Interviewer: The target is a polymerase beta nucleotidyltransferase domain-containing protein from Candidatus Uhrbacteria, possibly just one domain of it.

Target sequence: MIQQQYCEQIQDYVRRRFSLKETKAFVYGSSLRKDRFYDIDIGLTGAVNPTALARLREDFEEGNFPYKVDVVDFTSVDPTFKERIMSDAVLWLE

Starting binder, an 87-residue minibinder: MTKAELFERLERLAESGEPADERTRRKLERELERVAEANAARPDPSPYEQVAIEEGYDYLSYLQPPYAPREPARDLRRAIRKYRRAA

Folding the sequences together gives this model.
């Protein structure tokens, strides 16, 4: 399961590109279930500007964050996919 | 081979884009397994090393003639760079 220090780092990355009053982030997927993982799925809700999203993805790729990060705009995904993910446990970053 | 030699070899393959024969791929996969087991046995396994190992496996899974996988190669090179920077 993802450690708290990486959750805090992810939130720092998100804060650089998004207002946390308007945009909420959560972790979903296998990093919440497995003891060993190499990628982390991040969902964004609220106000998700496409330019800011592209910059956030670049920040994760170019920075010192160790894991592979997949950032998804949940305001524009297929509703069936959104329902499936949100019906499982997700970890809201605060 | 050493862990450093393994990542150097993988990096060179990813940079060239040339396919590797099955014998070479199997050898590199066995070396990745050895390095992965050693990292996992540590009390504080390195996530940088873990990601580089997994990207290595992923890259090798696509490395078959006639295909030269560009995106997996870029991901592997980035993971190795982050690993070295953190070392």
């Amino acid at each position: 399961m993802i450690q708290q220090q990486y959750c805090e780092q992810i939130q720092d990355y998100v804060r650089r590109r998004f207002s946390l009053k308007e945009t909420k982030a959560f972790v979903y997927g296998s990093s919440l279930r497995k003891d060993r993982f190499y990628d982390i799925d991040i969902g964004l809700t609220g106000a998700v500007n496409p330019t800011a999203l592209a910059r956030l993805r670049e920040d994760f790729e170019e920075g010192n964050f160790p894991y592979k990060v997949d950032v998804v705009d949940f305001t524009s995904v297929d509703p069936t996919f959104k329902e499936r993910i949100m019906s499982d446990a997700v970890l809201w970053l605060e | 081979m050493t862990k450093a030699e393994l990542f150097e070899r993988l990096e060179r393959l990813a940079e060239s884009g040339e396919p590797a024969d099955e014998r070479t791929r199997r050898k590199l996969e066995r070396e990745l397994e050895r390095v992965a087991e050693a990292n996992a046995a540590r009390p504080d396994p390195s996530p940088y090393e873990q990601v580089a190992i997994e990207e290595g496996y992923d890259y090798l899974s696509y490395l078959q003639p006639p295909y030269a996988p560009r995106e997996p190669a870029r991901d592997l090179r980035r993971a190795i760079r982050k690993y070295r920077r953190a070392a």

How does the binder sit?

Designer: Its third helix lies against target Phe37, Tyr38, Pro66 and Tyr67. Its fourth hydrogen-bonds to the target's Phe60 to Phe65 stretch and forms salt bridges with target Glu61 and Lys68. Every structure and binding outcome here is computed rather than measured.

Interviewer: Binder Tyr48 rests on target Pro66 and hydrogen-bonds to the Asn64 backbone, while binder Glu54 leans on target Tyr38. Would p.Tyr48Val + p.Glu54Asp strengthen binding?

Designer: No, it is predicted to weaken sharply, with no dependable placement on the target. Valine lacks tyrosine's reach and hydroxyl, which may matter, but the mutations come together.

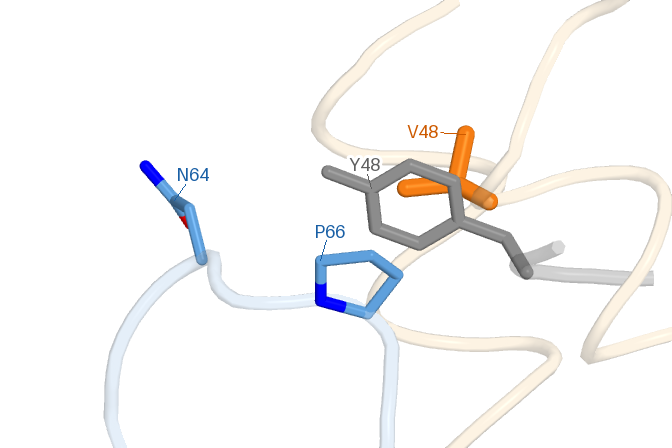
Binder p.Tyr48Val near target Asn64 and Pro66, with the old side chain gray, the new one orange and target residues blue. Here and below, any dashes link polar atoms that lie close in one sampled model; a bond that most other predictions lack is treated as absent in the text.

Interviewer: Binder Pro47 sits against target Pro66 and Tyr67. Is p.Pro47Val + p.Glu54Asp likely to gain or lose affinity?

Designer: Likely to gain, and it becomes the incumbent, our best design so far. Val47 keeps proline's contacts, while Asp54 adds a salt bridge to target Arg36. Binder Asp58 now hydrogen-bonds to target Tyr38, and binder Glu55 trades target Lys68 for that ring. Neither mutation is isolated, but Asp54's presence here casts suspicion on Val48 in the previous variant.

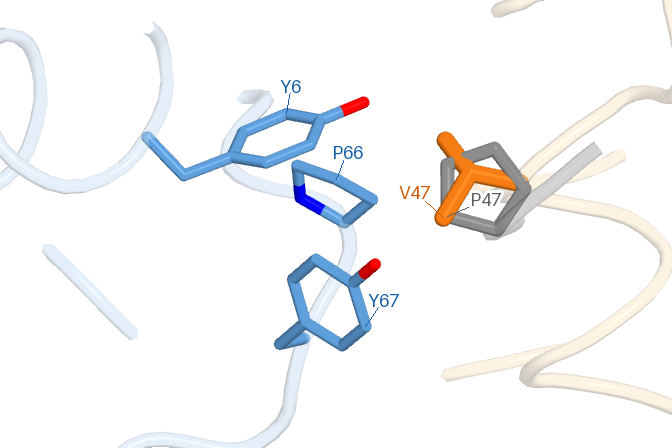
Binder p.Pro47Val with target Tyr6, Pro66 and Tyr67.

Interviewer: Binder Pro72, in the fourth helix, has no lasting contact with the target. Does p.Pro72Glu bind more tightly than the incumbent?

Designer: Yes, more tightly in the prediction, so it is kept. Glu72 makes no lasting contact either, so contacts don't explain the gain. Replacing proline might suit the helix.

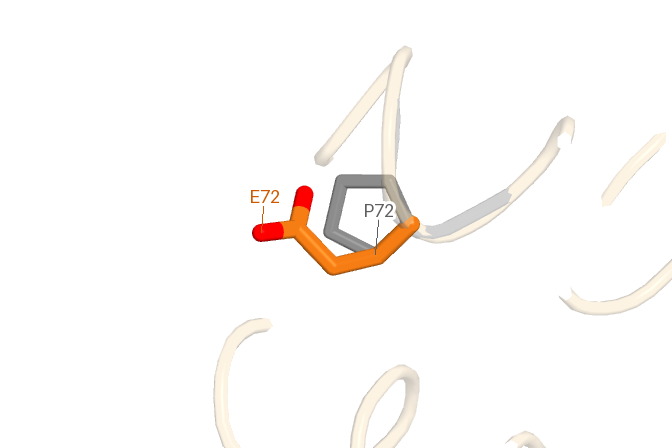
Binder p.Pro72Glu, with no target residue near enough to draw.

Interviewer: Binder Asp54 pairs with target Arg36 and touches Tyr38. Does p.Asp54Met make a better or worse binder?

Designer: A worse one, as modelled. Methionine lies against target Phe37 and Tyr38, but the salt bridge goes, as does binder Gln50's hydrogen bond to the Phe37 backbone. The added packing apparently doesn't repay those losses.

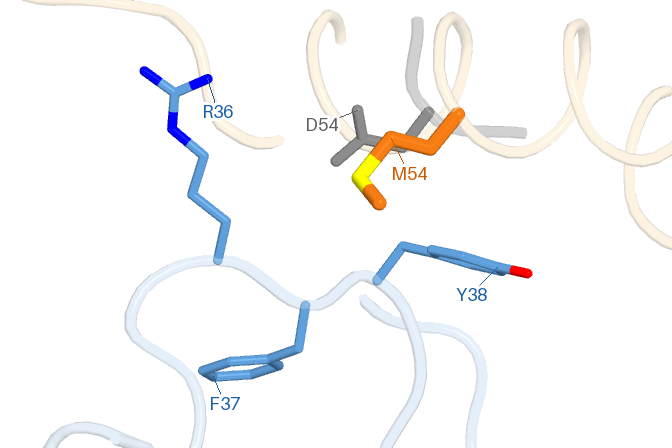
Binder p.Asp54Met with target Arg36, Phe37 and Tyr38.

Interviewer: Binder Arg78 lies against target Glu61 and forms a salt bridge with it. Would p.Arg78Tyr strengthen binding?

Designer: No, predicted binding falls steeply, and no credible complex emerges. A broad, rigid ring may not fit where the flexible arginine does.

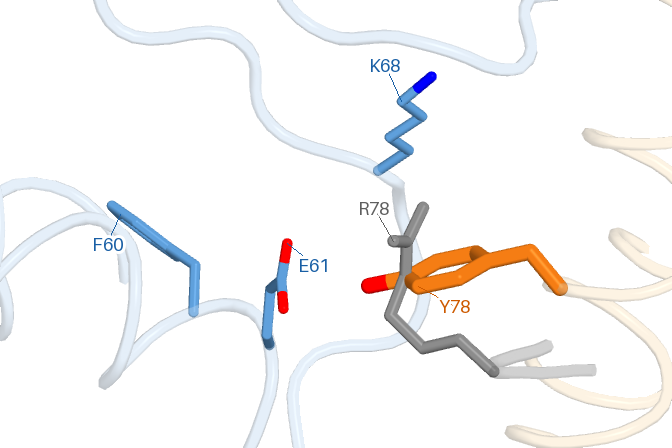
Binder p.Arg78Tyr with target Phe60, Glu61 and Lys68.

Interviewer: Binder Ala36 grazes target Arg36, Asp54 pairs with that arginine, and Glu55 rests on target Tyr38. Is p.Ala36Asp + p.Asp54Trp + p.Glu55Ile likely to gain or lose affinity?

Designer: Likely to gain, and all three carry forward. Trp54 covers target Arg36 and Phe37, Ile55 meets Tyr38, and Asp36 still only brushes the arginine. Binder Val47 also reaches target Tyr6, though Gln50 loses its backbone bond. Better nonpolar packing is plausible, but no single mutation can take the credit.

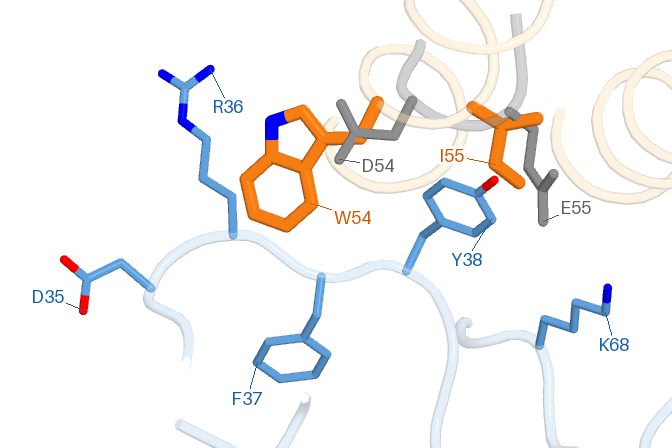
Binder p.Asp54Trp + p.Glu55Ile with target Asp35, Arg36, Phe37, Tyr38 and Lys68.

Interviewer: In this incumbent, binder Arg78 touches target Glu61 without a salt bridge. Does p.Arg78Leu bind more tightly?

Designer: No, about as tightly by prediction, so arginine stays. Leucine keeps the Glu61 contact, suggesting that an aliphatic side chain can serve here without a positive charge.

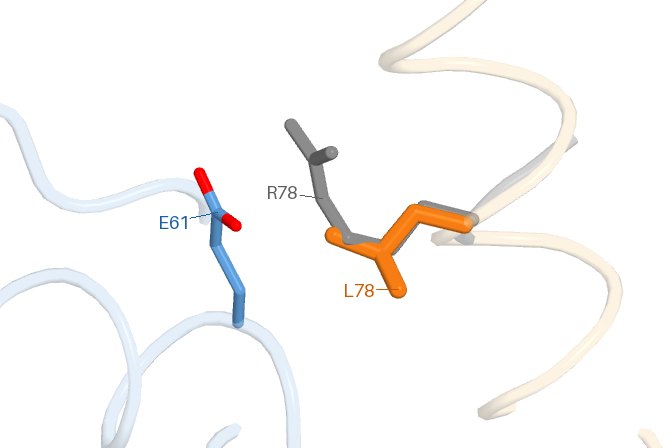
Binder p.Arg78Leu with target Glu61.

Interviewer: Binder Tyr48 holds target Asn64 and Pro66, Ile55 touches Tyr38, and Lys82 hydrogen-bonds to the backbone of target Phe60 and Phe65. Is p.Tyr48Thr + p.Ile55Met + p.Lys82Ser better or worse?

Designer: Far worse in the prediction, which finds no reliable binding arrangement. Threonine and serine are probably too short to replace those backbone bonds, though the blame can't be divided among the three.

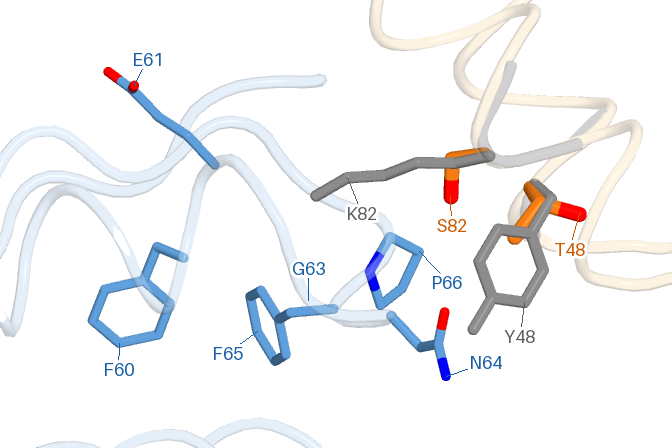
Binder p.Lys82Ser + p.Tyr48Thr, laid onto the earlier design's pose, with target Phe60, Glu61 and Gly63 through Pro66.

Interviewer: Would p.Ile55Glu alone, replacing the side chain against target Tyr38, strengthen binding?

Designer: No, it is predicted to weaken greatly. Glutamate leaves the ring and only skims target Lys68. Binder Trp54 loses its hold on target Arg36 and Phe37, and Asp58 its bond to Tyr38. Glutamate is tolerated in earlier designs, but here isoleucine seems to steady the whole patch.

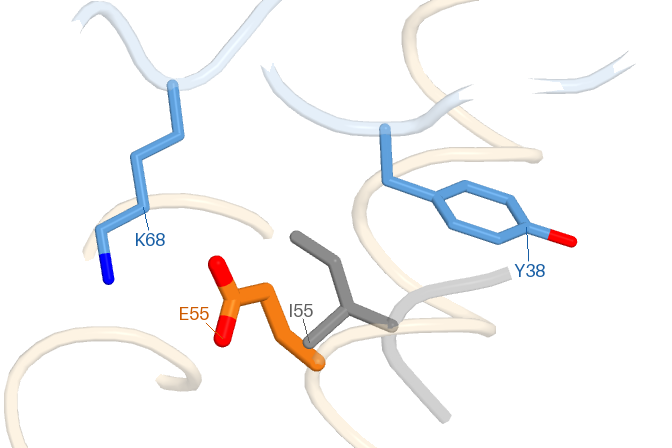
Binder p.Ile55Glu with target Tyr38 and Lys68.

Interviewer: Binder Glu71 forms a salt bridge with target Lys68, and Lys82 has those backbone bonds. Is p.Glu71Ala + p.Lys82Ser likely to gain or lose affinity?

Designer: Likely to lose a great deal. Ala71 has no lasting contact, Ser82 hardly reaches target Asn64 and Phe65, and binder Arg85 loses its hydrogen bonds to Gly63 and Asn64. The fourth helix appears to lose its polar anchoring, through either mutation or both.

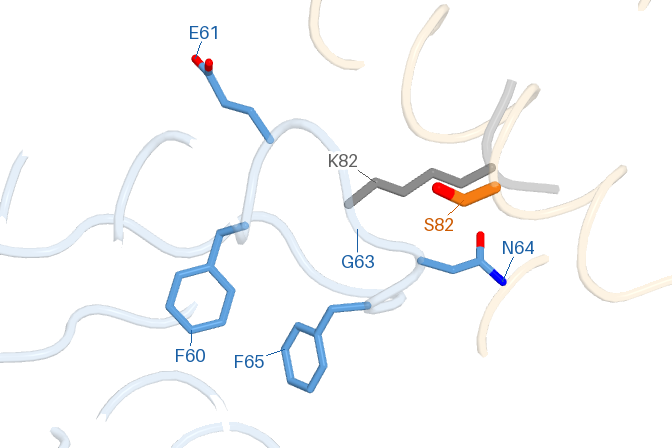
Binder p.Lys82Ser with target Phe60, Glu61, Gly63, Asn64 and Phe65.

Interviewer: Back to binder Arg78, against target Glu61. Does p.Arg78Glu bind more tightly?

Designer: No, less tightly, as computed. Glu78 loses the contact, and binder Lys82 and Arg85 give up bonds to the backbone of target Phe60 and Glu62, respectively. Since neutral leucine is tolerated, repulsion from Glu61 is a likelier cause than the missing positive charge.

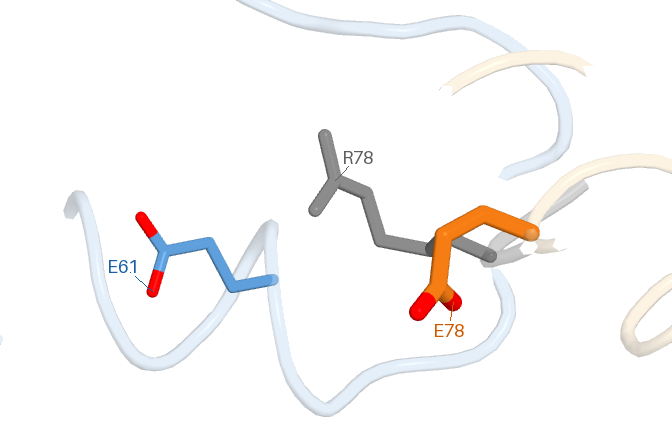
Binder p.Arg78Glu with target Glu61.

Interviewer: Binder Val47 contacts target Tyr6, Pro66 and Tyr67, while Trp54 covers Arg36 and Phe37. Is p.Val47Phe + p.Trp54Val better or worse?

Designer: Much worse, by prediction. Phe47 lies against target Gln3 and Tyr6, abandoning Pro66 and Tyr67, while Val54 still touches Arg36 and Phe37 and adds Tyr38. Phenylalanine may be too large for valine's spot, but it isn't tested alone.

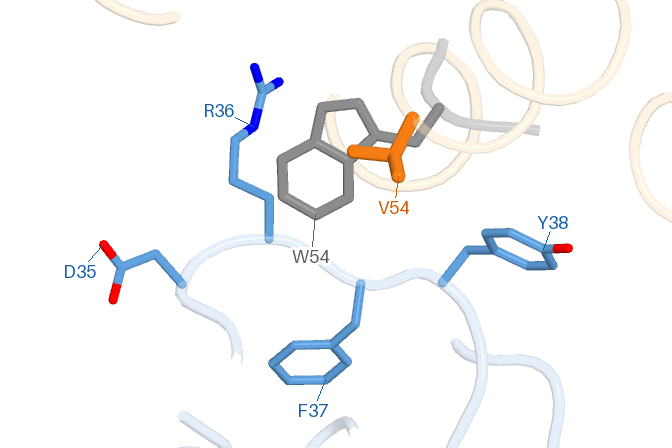
Binder p.Trp54Val with target Asp35, Arg36, Phe37 and Tyr38.

Interviewer: Binder Arg25 has no regular target partner, Tyr48 holds target Asn64 and Pro66, and Ile55 meets Tyr38. Would p.Arg25Phe + p.Tyr48Pro + p.Ile55Arg strengthen binding?

Designer: No, predicted binding drops heavily, leaving no trustworthy pose. Proline removes tyrosine's ring and hydroxyl and could disturb the helix, while arginine brings charge to a nonpolar contact. Their separate effects, and that of Phe25, are unknown.

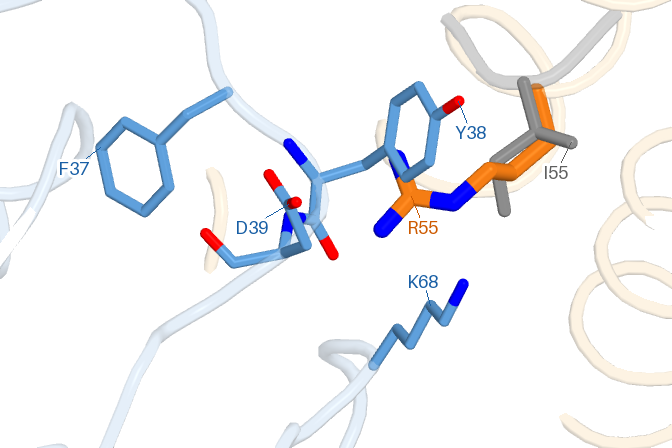
Binder p.Ile55Arg, laid onto the earlier design's pose, with target Phe37, Tyr38, Asp39 and Lys68.

Interviewer: Binder Asp75 touches target Lys68 and forms a salt bridge with it. Is p.Asp75Glu likely to gain or lose affinity?

Designer: Likely to lose. Glutamate still touches the lysine, but the salt bridge disappears, along with binder Arg85's bond to the target Glu62 backbone. The extra methylene probably misplaces the charge.

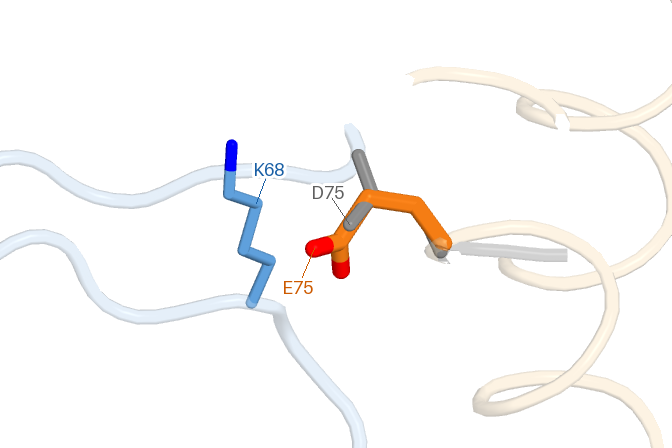
Binder p.Asp75Glu with target Lys68.

Interviewer: Binder Asp58 hydrogen-bonds to target Tyr38, and Arg85 to Asn64 and the backbone of Glu62 and Gly63. Does p.Asp58Arg + p.Arg85Glu bind more tightly?

Designer: No, less tightly in the model. Arg58 keeps the Tyr38 bond, whereas Glu85 comes away from the target. That suggests position 85 is responsible, since glutamate cannot donate hydrogen bonds to backbone carbonyls, though neither mutation is isolated.

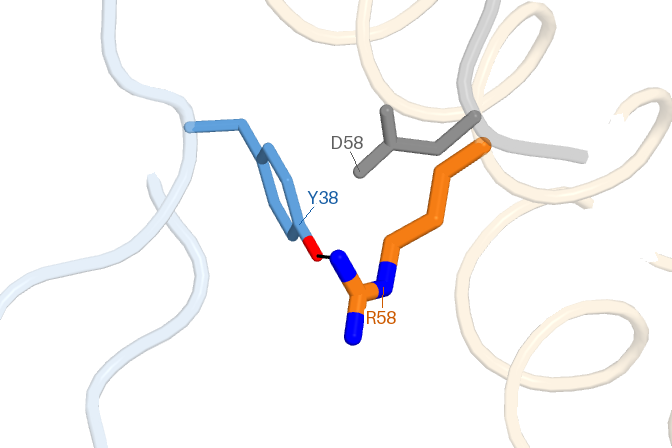
Binder p.Asp58Arg with target Tyr38.

Interviewer: Binder Trp54 lies on target Arg36 and Phe37. Is p.Trp54Asp better or worse?

Designer: Better, as predicted, and it becomes the incumbent. Aspartate restores the Arg36 salt bridge and touches Tyr38. Binder Gln50 regains its bond to the Phe37 backbone and Val51 its Tyr38 contact, although Val47 leaves Tyr6. The earlier gain with tryptophan therefore probably comes from its companion mutations.

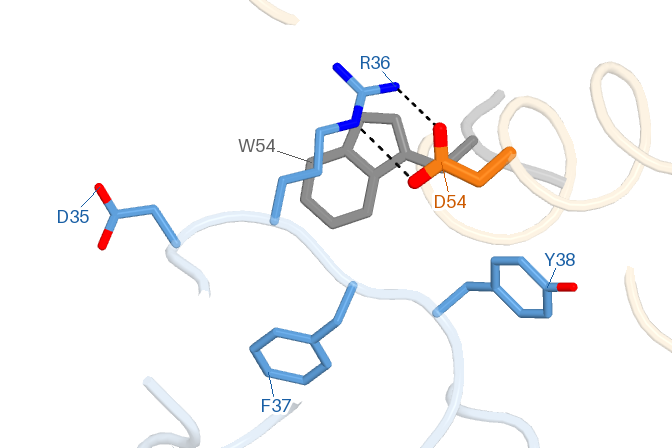
Binder p.Trp54Asp with target Asp35, Arg36, Phe37 and Tyr38.

Interviewer: Which design is best overall?

Designer: That one, carrying p.Ala36Asp + p.Pro47Val + p.Glu54Asp + p.Glu55Ile + p.Pro72Glu. It is predicted to bind far better than the start, with a confidently modelled interface in which binder Asp36 also pairs with target Arg36.

Final sequence: MTKAELFERLERLAESGEPADERTRRKLERELERVDEANAARPDPSVYEQVAIDIGYDYLSYLQPPYAPREEARDLRRAIRKYRRAA

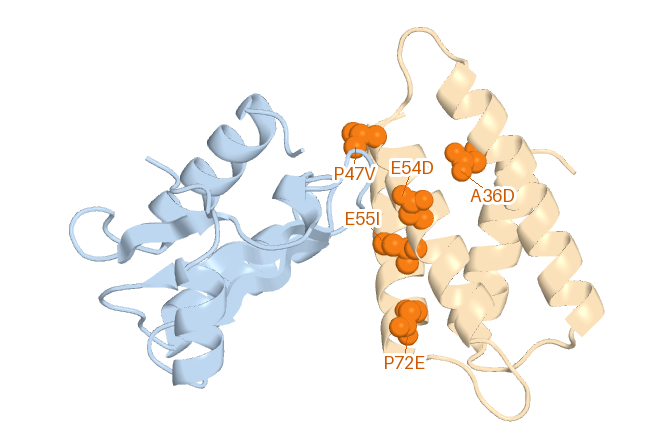
The whole final complex, with the target pale blue, the binder pale orange and side chains that differ from the start as orange spheres.

Interviewer: What does this target want from a binder?

Designer: On the third helix, the predictions favor compact nonpolar side chains: Val47 against target Pro66 and Tyr67, and Val51 and Ile55 against Tyr38. They prefer aspartate at 54, facing target Arg36, to methionine or tryptophan. Binder Tyr48 appears important for gripping the Asn64 to Pro66 loop, although it is only ever replaced alongside other mutations.

On the fourth helix, they favor acids facing target Lys68, with Glu71 retained and specifically aspartate at 75. Long hydrogen-bond donors, Lys82 and Arg85, suit the target backbone from Phe60 to Phe65, again judging from combined mutations. Position 78 accepts arginine or leucine, and glutamate beats proline at 72 without a steady contact. The predictions argue against tyrosine or glutamate at 78, glutamate in place of Ile55 and, less certainly, a bulky ring at 47 or short side chains at 48 and 82.